A tryptophan on a helix of the DUF2218 domain-containing protein from Pseudomonas marks the site studied here. With nearby phenylalanines, a leucine and a valine, it forms a hydrophobic patch bordered by histidines and charged residues. The binder is a nanobody. All structures and binding outcomes are computed predictions about the interface, and none has been tested by experiment.

Target sequence: MPESRATVSTEHAVRCVTRLCRHWSHKFQVSFDESRGEIFFDPARCVLTVIEGGLQVLIEAPDEATLDQLEPVVADHLQRMVADEALQISWQR

Starting nanobody: QLQLVESGGGLVQAGGSMRLSCAASRNVRSDEVGWHRQAPGKQRELVAKILFIFITYADSVKGRFTISRDNTKNTVYLQMNSLKVEDTAVYYCAAEVFDSQPLYWGQGTQVTVSS

Modelled complex:
């Protein structure tokens, strides 16, 4: 399955995970706690993992076109969680 | 803050086609955007909505209407084909922005289908 990954530096990793997963739990199947979140976009999924100094993001999708659509969406949502901090999000495939 | 402006409405004969546009004041690729309509004396109802790759249609418009998005123009479209008199309504663009209970609404555009 095609994958895309990013490591994001932020002071607010727990806030990103919890707020984003809470927001998306109204629309998708989501499982999360303060250290990890998993969002099922079926057949794609997104995993957010809190690490020292930020978070790691994984997107798995059935094809490259779906990754192309989801990368900017996930990045936009992460940025919205921390309105007073500019995030640098670089996707690696 | 999000502003939505609908356009493209007007008068069309039954069986005809029309495309509505919803211009957003910013990129809405990450928001749930939809079209609702309200006929005289009726409650506003969802017509179609788009969230990322996910699209939902009301049963009454399936196969006749198509929602789409052009992120380079911050615009969501509703292509309406095989129009019926019962499609006559004011069509509103609406967007759900993160954690917002009230949707952001446009001012609406009138669609009138004549027999």
């Amino acid at each position: 399955m095609p994958e895309s990954r990013a490591t994001v530096s932020t002071e607010h990793a727990v806030r990103c995970v919890t707020r984003l997963c809470r927001h998306w739990s109204h629309k998708f199947q989501v499982s999360f706690d303060e250290s990890r979140g998993e969002i099922f976009f079926d057949p794609a999924r997104c995993v957010l993992t809190v690490i020292e100094g930020g978070l790691q993001v994984l997107i798995e999708a059935p094809d490259e076109a779906t990754l192309d659509q989801l990368e900017p969406v996930v990045a936009d949502h992460l940025q919205r969680m921390v309105a007073d901090e500019a995030l640098q999000i670089s996707w690696q495939r | 803050q999000l502003q939505l402006v609908e356009s493209g409405g007007g008068l069309v004969q039954a069986g005809g086609s029309m495309r509505l546009s919803c211009a957003a004041s910013r990129n809405v690729r990450s928001d749930e955007v939809g079209w609702h309509r309200q006929a005289p004396g009726k409650q506003r109802e969802l017509v179609a909505k788009i969230l990322f790759i996910f699209i939902t249609y009301a049963d009454s418009v399936k196969g006749r209407f198509t929602i789409s998005r052009d992120n380079t123009k911050n615009t969501v479209y509703l292509q309406m084909n095989s129009l019926k008199v019962e499609d006559t309504a004011v069509y509103y663009c609406a967007a759900e922005v993160f954690d917002s209970q009230p949707l952001y609404w446009g001012q609406g555009t009138q669609v009138t289908v004549s027999s």

Numbering runs sequentially along each chain rather than by an antibody scheme, and residues belong to the binder unless identified as the target's. At the start, CDR2 residues Leu51 to Phe54 cover the patch around target Trp24. In CDR1, Arg29, Asp31 and Glu32 form salt bridges with target Asp76, Arg80 and Lys27, respectively. CDR3 reaches target His23 and Lys27.

## Trial 1: positions 29, 52 and 54

With p.Arg29Lys, p.Phe52Ser and p.Phe54Asp, the nanobody is predicted to bind far worse than the start. Phe52 had rested against target Trp24, Phe28, Phe41, Leu70, Val73 and His77, with Phe54 sharing the phenylalanines. The variant cannot be placed reliably. Lysine preserves the charge at 29, so trading aromatic rings for small polar groups is the likelier cause.

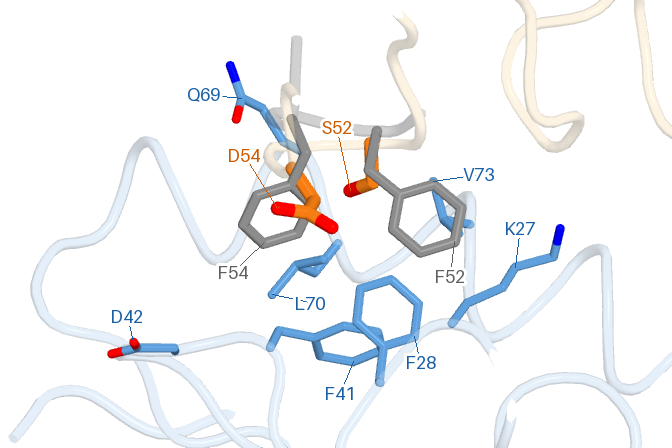
The swaps p.Phe52Ser and p.Phe54Asp near target Phe28, Phe41 and Val73, with old side chains gray, new ones orange and target residues blue. Each close-up shows one of several predicted models, with close polar atoms joined by dashes; the text counts only contacts that most of the models share.

## Trial 2: positions 32 and 52

The swaps p.Glu32Pro and p.Phe52Leu greatly reduce predicted binding, and no dependable complex emerges. Proline cannot replace the salt bridge from Glu32 to target Lys27, and it constrains the backbone. Leucine stays hydrophobic but offers the target's aromatic residues no flat ring. Either change could be responsible.

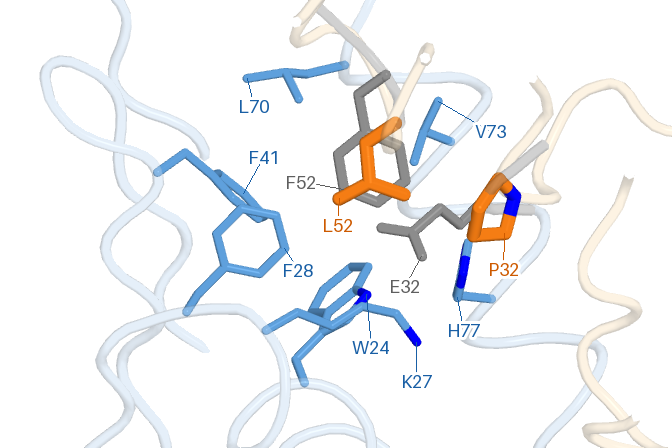
The swaps p.Phe52Leu and p.Glu32Pro with target Trp24, Lys27 and Phe28.

## Trial 3: positions 30, 31 and 51

Combining p.Ser30Arg, p.Asp31Leu and p.Leu51Phe gives a design predicted to bind much worse. Ser30 had hydrogen bonded to target Asp76 and His77, Asp31 had paired with target Arg80, and Leu51 had lain against target Lys27 and Phe28. The new arrangement is uncertain, but added bulk and a missing charge pair are plausible costs.

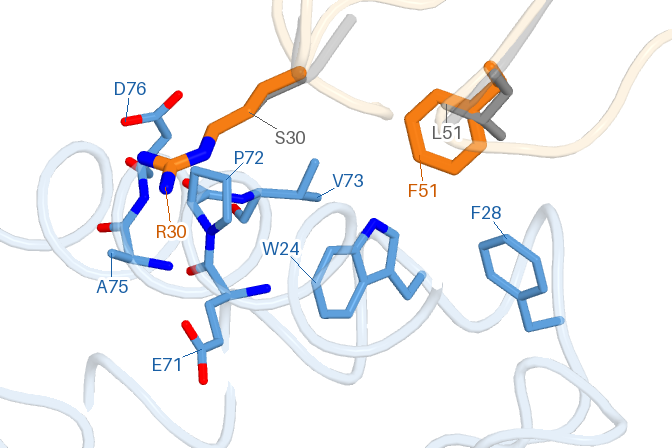
The swaps p.Ser30Arg and p.Leu51Phe, overlaid on the earlier design's pose, near target Trp24, Phe28 and Asp76.

## Trial 4: positions 30, 31 and 54

After p.Ser30Gly, p.Asp31Asn and p.Phe54Tyr, predicted binding is sharply reduced. Glycine lacks a hydroxyl to offer target Asp76, asparagine lacks the charge that complemented target Arg80, and tyrosine adds a polar tip to a ring that met target Phe28 and Phe41. With no trustworthy structure, these modest changes do not readily explain so large a loss.

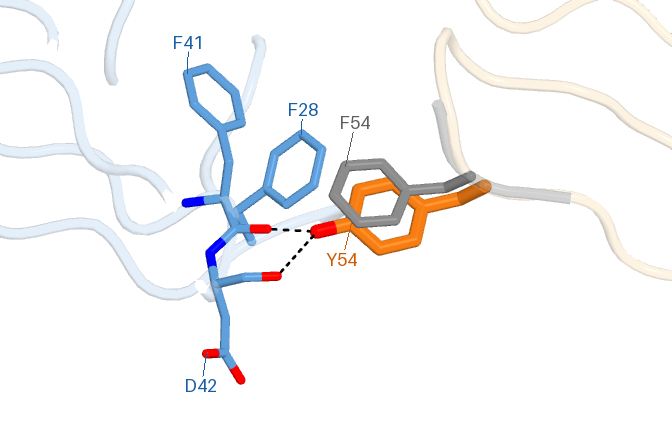
The swap p.Phe54Tyr beside target Phe28, Phe41 and Asp42.

## Trial 5: positions 54 and 100

With p.Phe54Ile and p.Ser100Asp, the design is predicted to bind better, and both swaps enter the running best. Ile54 only grazes target Phe28, Phe41 and Asp42, and position 100 has no lasting contact before or after. Ile53 gains target Thr66, while Phe98 loses target Met81. A smaller residue at 54 may let CDR2 settle differently, but the contacts do not clearly explain the gain.

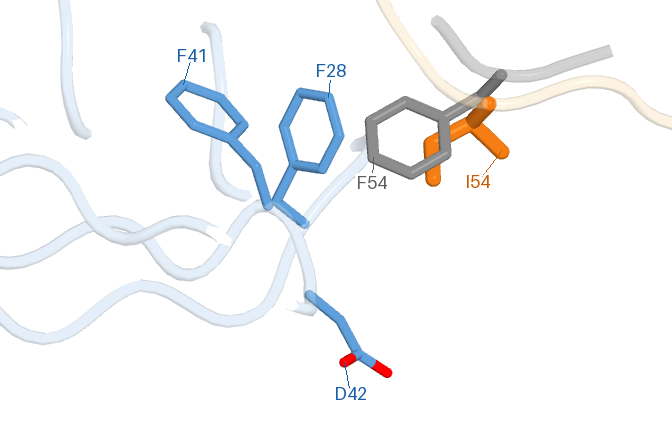
The swap p.Phe54Ile beside target Phe28, Phe41 and Asp42.

## Trial 6: positions 30, 51 and 52

The swaps p.Ser30Gly, p.Leu51Val and p.Phe52Ser leave predicted binding far below that of the new running best. All three shorten side chains that touched the target, and the variant finds no convincing placement. Withdrawing Leu51 and Phe52 from around target Phe28 probably leaves the hydrophobic patch poorly covered.

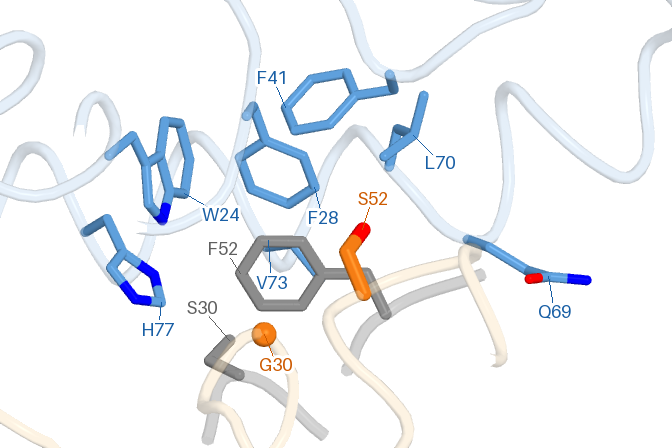
The swaps p.Phe52Ser and p.Ser30Gly with target Trp24, Phe28, Val73 and His77.

## Trial 7: positions 29 and 97

A variant carrying p.Arg29Ile and p.Val97Pro is predicted to bind far worse. Arg29 had lain along target Pro72 while pairing with target Asp76, a salt bridge isoleucine cannot make. Val97 had only brushed target His23 and Arg80, so proline might act through the shape of CDR3. The modelled complex is too uncertain to confirm either idea.

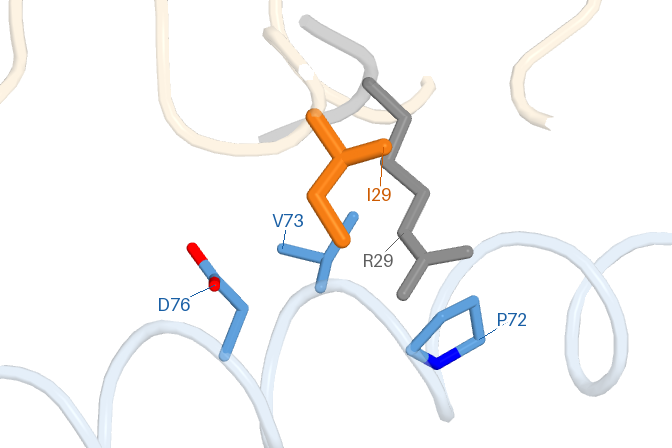
The swap p.Arg29Ile near target Pro72, Val73 and Asp76.

## Trial 8: positions 26, 31 and 54

Together, p.Arg26Lys, p.Asp31Asn and p.Ile54Trp reduce predicted binding. Position 26 no longer holds a like charge near target Arg80. Trp54 meets target Phe28, Phe41 and Leu70 and hydrogen bonds to the target backbone at Phe41 and Asp42. However, Asn31 gives up the salt bridge to target Arg80, Ser30 loses its bond to target His77, and Ile53 leaves target Thr66. These losses may outweigh the new contacts.

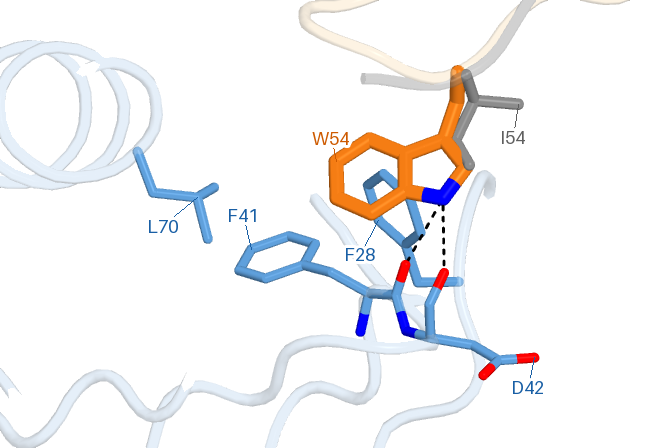
The swap p.Ile54Trp with target Phe28, Phe41, Asp42 and Leu70.

## Trial 9: positions 29 and 98

The pair p.Arg29Glu and p.Phe98Pro reduces predicted binding severely, leaving the nanobody's position unresolved. Glutamate puts a negative charge where Arg29 had paired with target Asp76, probably turning attraction into repulsion. Phe98 has no persistent contact in the running best, although proline there could distort its loop.

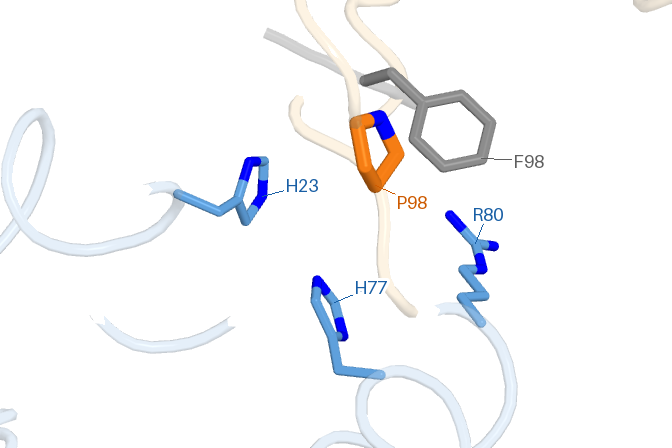
The swap p.Phe98Pro near target His23, His77 and Arg80.

## Trial 10: positions 51, 53 and 99

With p.Leu51Glu, p.Ile53Gln and p.Asp99Gly, the nanobody is predicted to bind worse. Glu51 gains a hydrogen bond to target Trp24 and a salt bridge to target Lys27 but leaves target Phe28. Gln53 bonds to target Gln69 but loses target Thr66 and Leu70, and Gly99 releases target His23 and His26. Polar groups must shed water to enter an interface, so the new bonds may not repay the lost contacts.

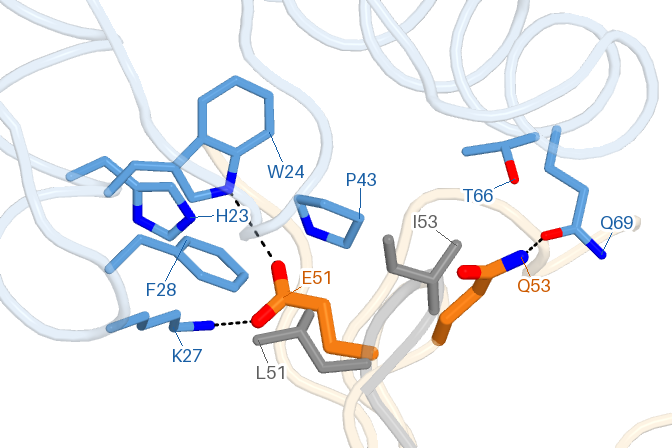
The swaps p.Ile53Gln and p.Leu51Glu with target Trp24, Lys27 and Gln69.

## Trial 11: positions 53 and 96

After p.Ile53His and p.Glu96Trp, predicted binding is greatly reduced. Ile53 had nestled against target Thr66, Gln69 and Leu70, and Glu96 had formed a salt bridge with target Lys27. Histidine is more polar than isoleucine, while tryptophan replaces a charge with bulk. Both could hurt, and there is no reliable structure to distinguish them.

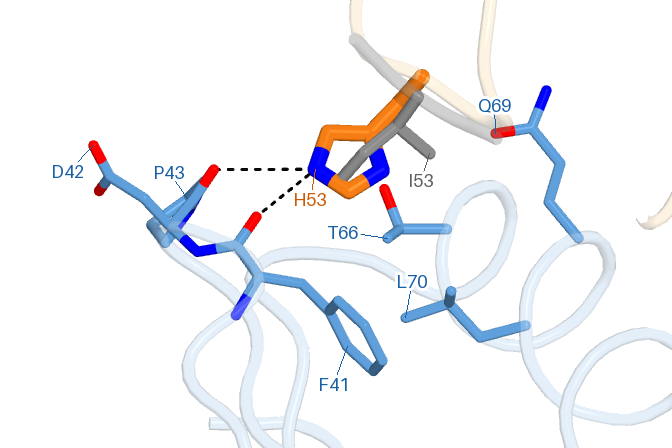
The swap p.Ile53His near target Thr66, Gln69 and Leu70.

## Trial 12: positions 31 and 52

A design with p.Asp31Glu and p.Phe52Arg is predicted to bind much worse and takes up no clear position on the target. Glutamate retains the charge that paired with target Arg80, though with a longer reach. Suspicion falls more on Arg52, whose charge would be costly to bury among target Trp24, Phe28 and Phe41.

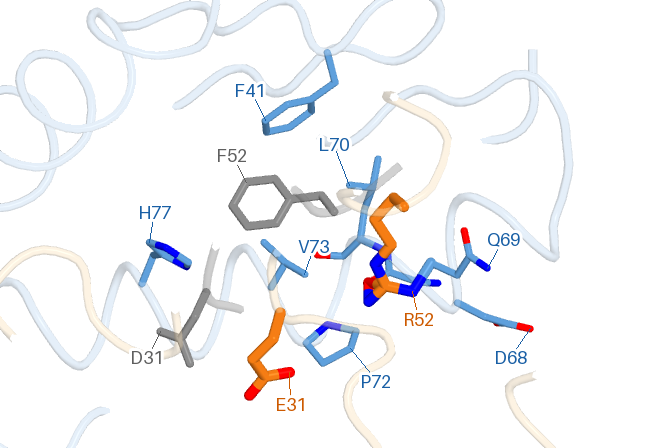
The swaps p.Phe52Arg and p.Asp31Glu with target Phe41, Leu70, Val73 and His77.

## Trial 13: positions 26, 30 and 54

Introducing p.Arg26Asp, p.Ser30Val and p.Ile54Tyr reduces predicted binding. Asp26 removes the like charge near target Arg80 but finds no partner. Tyr54 engages target Phe28 and Phe41 and the adjacent backbone, much as tryptophan did, and Ile53 again loses target Thr66. Val30 keeps none of serine's bonds to target Asp76 and His77, which may contribute to the decline.

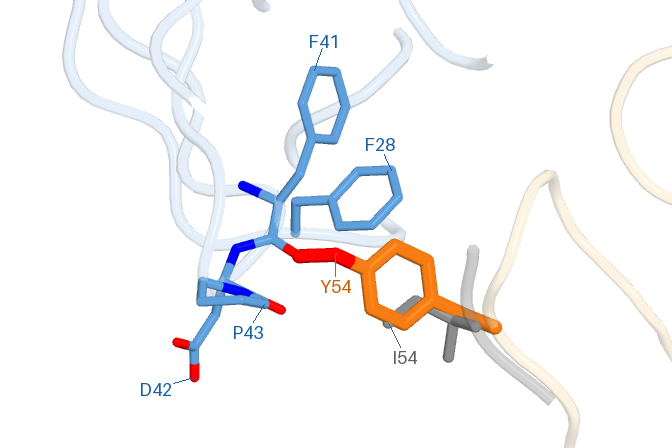
The swap p.Ile54Tyr beside target Phe28, Phe41, Asp42 and Pro43.

## Trial 14: positions 30, 51 and 99

The swaps p.Ser30Asn, p.Leu51Ile and p.Asp99Glu yield a variant predicted to bind worse. Asn30 still bonds to target Asp76 and adds target Val73, and Ile51 keeps leucine's partners. The hydrogen bond to target His77 disappears, while Glu99 bonds to the backbone of target His23 instead of to target His26. With further contacts gained elsewhere, the structure offers no clear explanation.

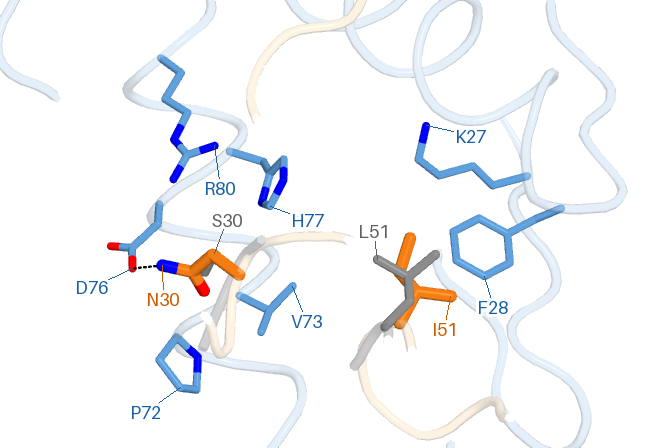
The swaps p.Ser30Asn and p.Leu51Ile with target Lys27, Phe28, Val73 and Asp76.

## Trial 15: positions 30, 51 and 52

With p.Ser30Lys, p.Leu51Glu and p.Phe52Val, predicted binding falls steeply, and no credible complex is obtained. A long lysine replaces the compact serine at target Asp76, while the pair that covered target Phe28 gains a charge and loses its ring. The fit probably suffers in both CDR1 and CDR2.

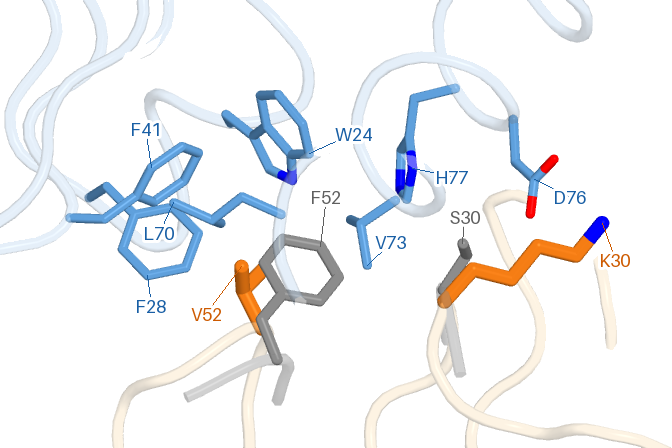
The swaps p.Phe52Val and p.Ser30Lys near target Trp24, Phe28 and Asp76.

## Trial 16: positions 30, 53 and 97

The combination of p.Ser30Arg, p.Ile53Thr and p.Val97Leu is predicted to bind far worse. Arginine may be too large for serine's place against target Asp76, and threonine offers less hydrophobic surface to target Thr66 and Leu70. Val97 had little contact to lose. These remain inferences, since the variant's placement is doubtful.

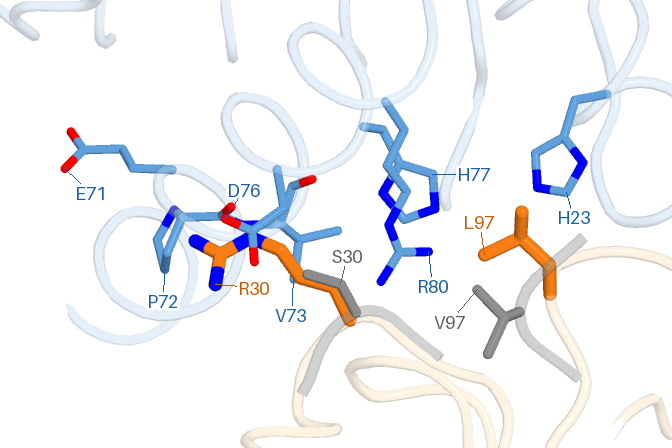
The swaps p.Ser30Arg and p.Val97Leu, overlaid on the earlier design's pose, near target His23, Asp76 and Arg80.

## Trial 17: positions 52 and 99

Making p.Phe52Pro and p.Asp99Glu reduces predicted binding. Proline reaches only target Val73, giving up target Trp24, Phe28, Phe41 and His77, and neighbouring Ile53 loses target Thr66. Glu99 touches target His26 without the former hydrogen bond. The missing aromatic contacts are a likely cause, though it is unclear why this variant suffers less than others lacking Phe52.

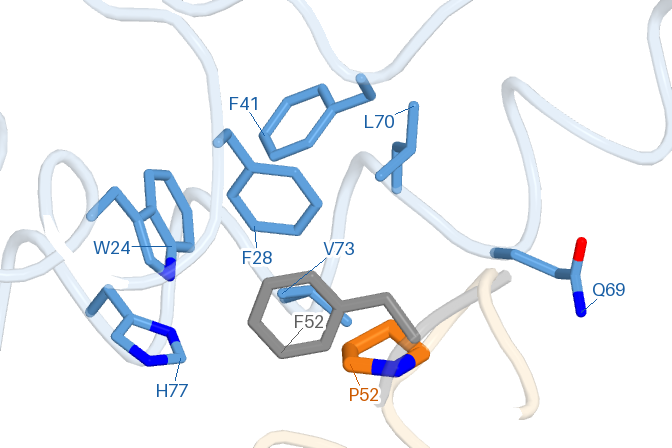
The swap p.Phe52Pro with target Trp24, Phe28, Phe41 and Val73.

## Trial 18: positions 53, 99 and 101

After p.Ile53Tyr, p.Asp99Glu and p.Gln101Lys, predicted binding is greatly improved, and all three swaps join the running best. Tyr53 retains target Thr66 and Leu70, exchanges target Gln69 for Pro43, and hydrogen bonds to the backbone of target Phe41. Ser30 and Phe52 lose target His77 but gain target Val73 and Leu70, respectively.

Glu99 leans on target His26, and position 101 remains without a stable contact. Tyrosine, combining a broad ring with a polar tip, is the most plausible contributor, although no variant isolates it.

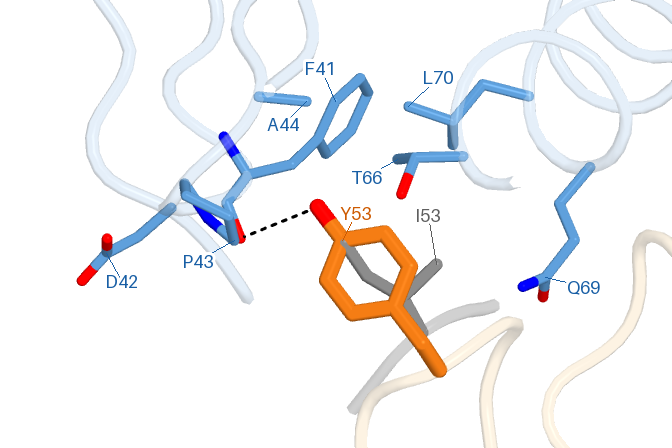
The swap p.Ile53Tyr among target Phe41, Pro43, Thr66 and Leu70.

## Trial 19: positions 53 and 99

With p.Tyr53Thr and p.Glu99His, the design is predicted to bind far worse than the new running best. Thr53 loses all of tyrosine's contacts and merely skims target Gln69. His99 gains hydrogen bonds to target His23 and His26, so the loss more probably arises at position 53.

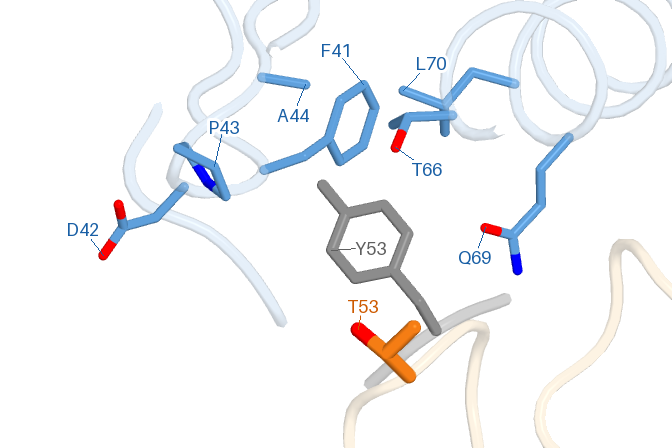
The swap p.Tyr53Thr among target Phe41, Pro43, Thr66 and Gln69.

## What the target favors

The overall best is the design from trial 18, carrying p.Ile53Tyr, p.Phe54Ile, p.Asp99Glu, p.Ser100Asp and p.Gln101Lys. It is predicted to bind far better than the start, with moderate confidence in the modelled interface.

Final nanobody: QLQLVESGGGLVQAGGSMRLSCAASRNVRSDEVGWHRQAPGKQRELVAKILFYIITYADSVKGRFTISRDNTKNTVYLQMNSLKVEDTAVYYCAAEVFEDKPLYWGQGTQVTVSS

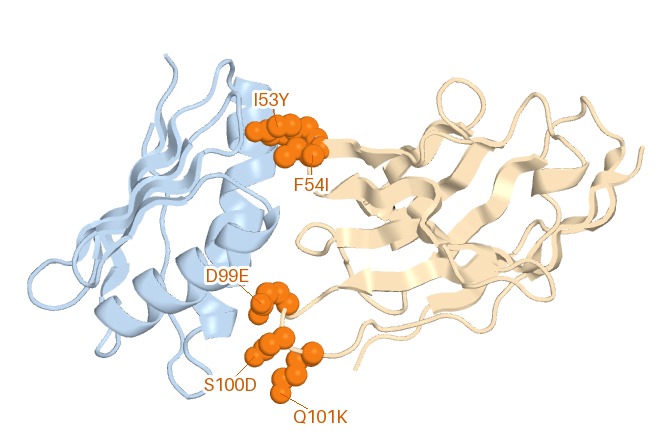
The whole final complex, with the target pale blue, the binder pale orange and side chains that differ from the start as orange spheres.

Because every trial combines swaps, preferences at single positions are inferences. The predictions favor a hydrophobic CDR2: Leu51 against target Lys27 and Phe28, Phe52 in the patch around target Trp24, and Tyr53 reaching target Pro43 and the nearby backbone. Isoleucine suffices at 54, where aromatic rings make more contact but appear in no improved variant.

Around this core, they favor complementary charges: Arg29 for target Asp76, Asp31 for target Arg80, and Glu32 and Glu96 for target Lys27. Position 30 suits serine, a small hydrogen-bonding partner for target Asp76. The evidence for particular residues at 99 to 101 is weak.

The changes to avoid, on these predictions, are replacing Phe52, shrinking Tyr53, putting charges into the hydrophobic stretch of CDR2, breaking the surrounding salt bridges, enlarging or removing the side chain of Ser30, and introducing proline into the binding loops.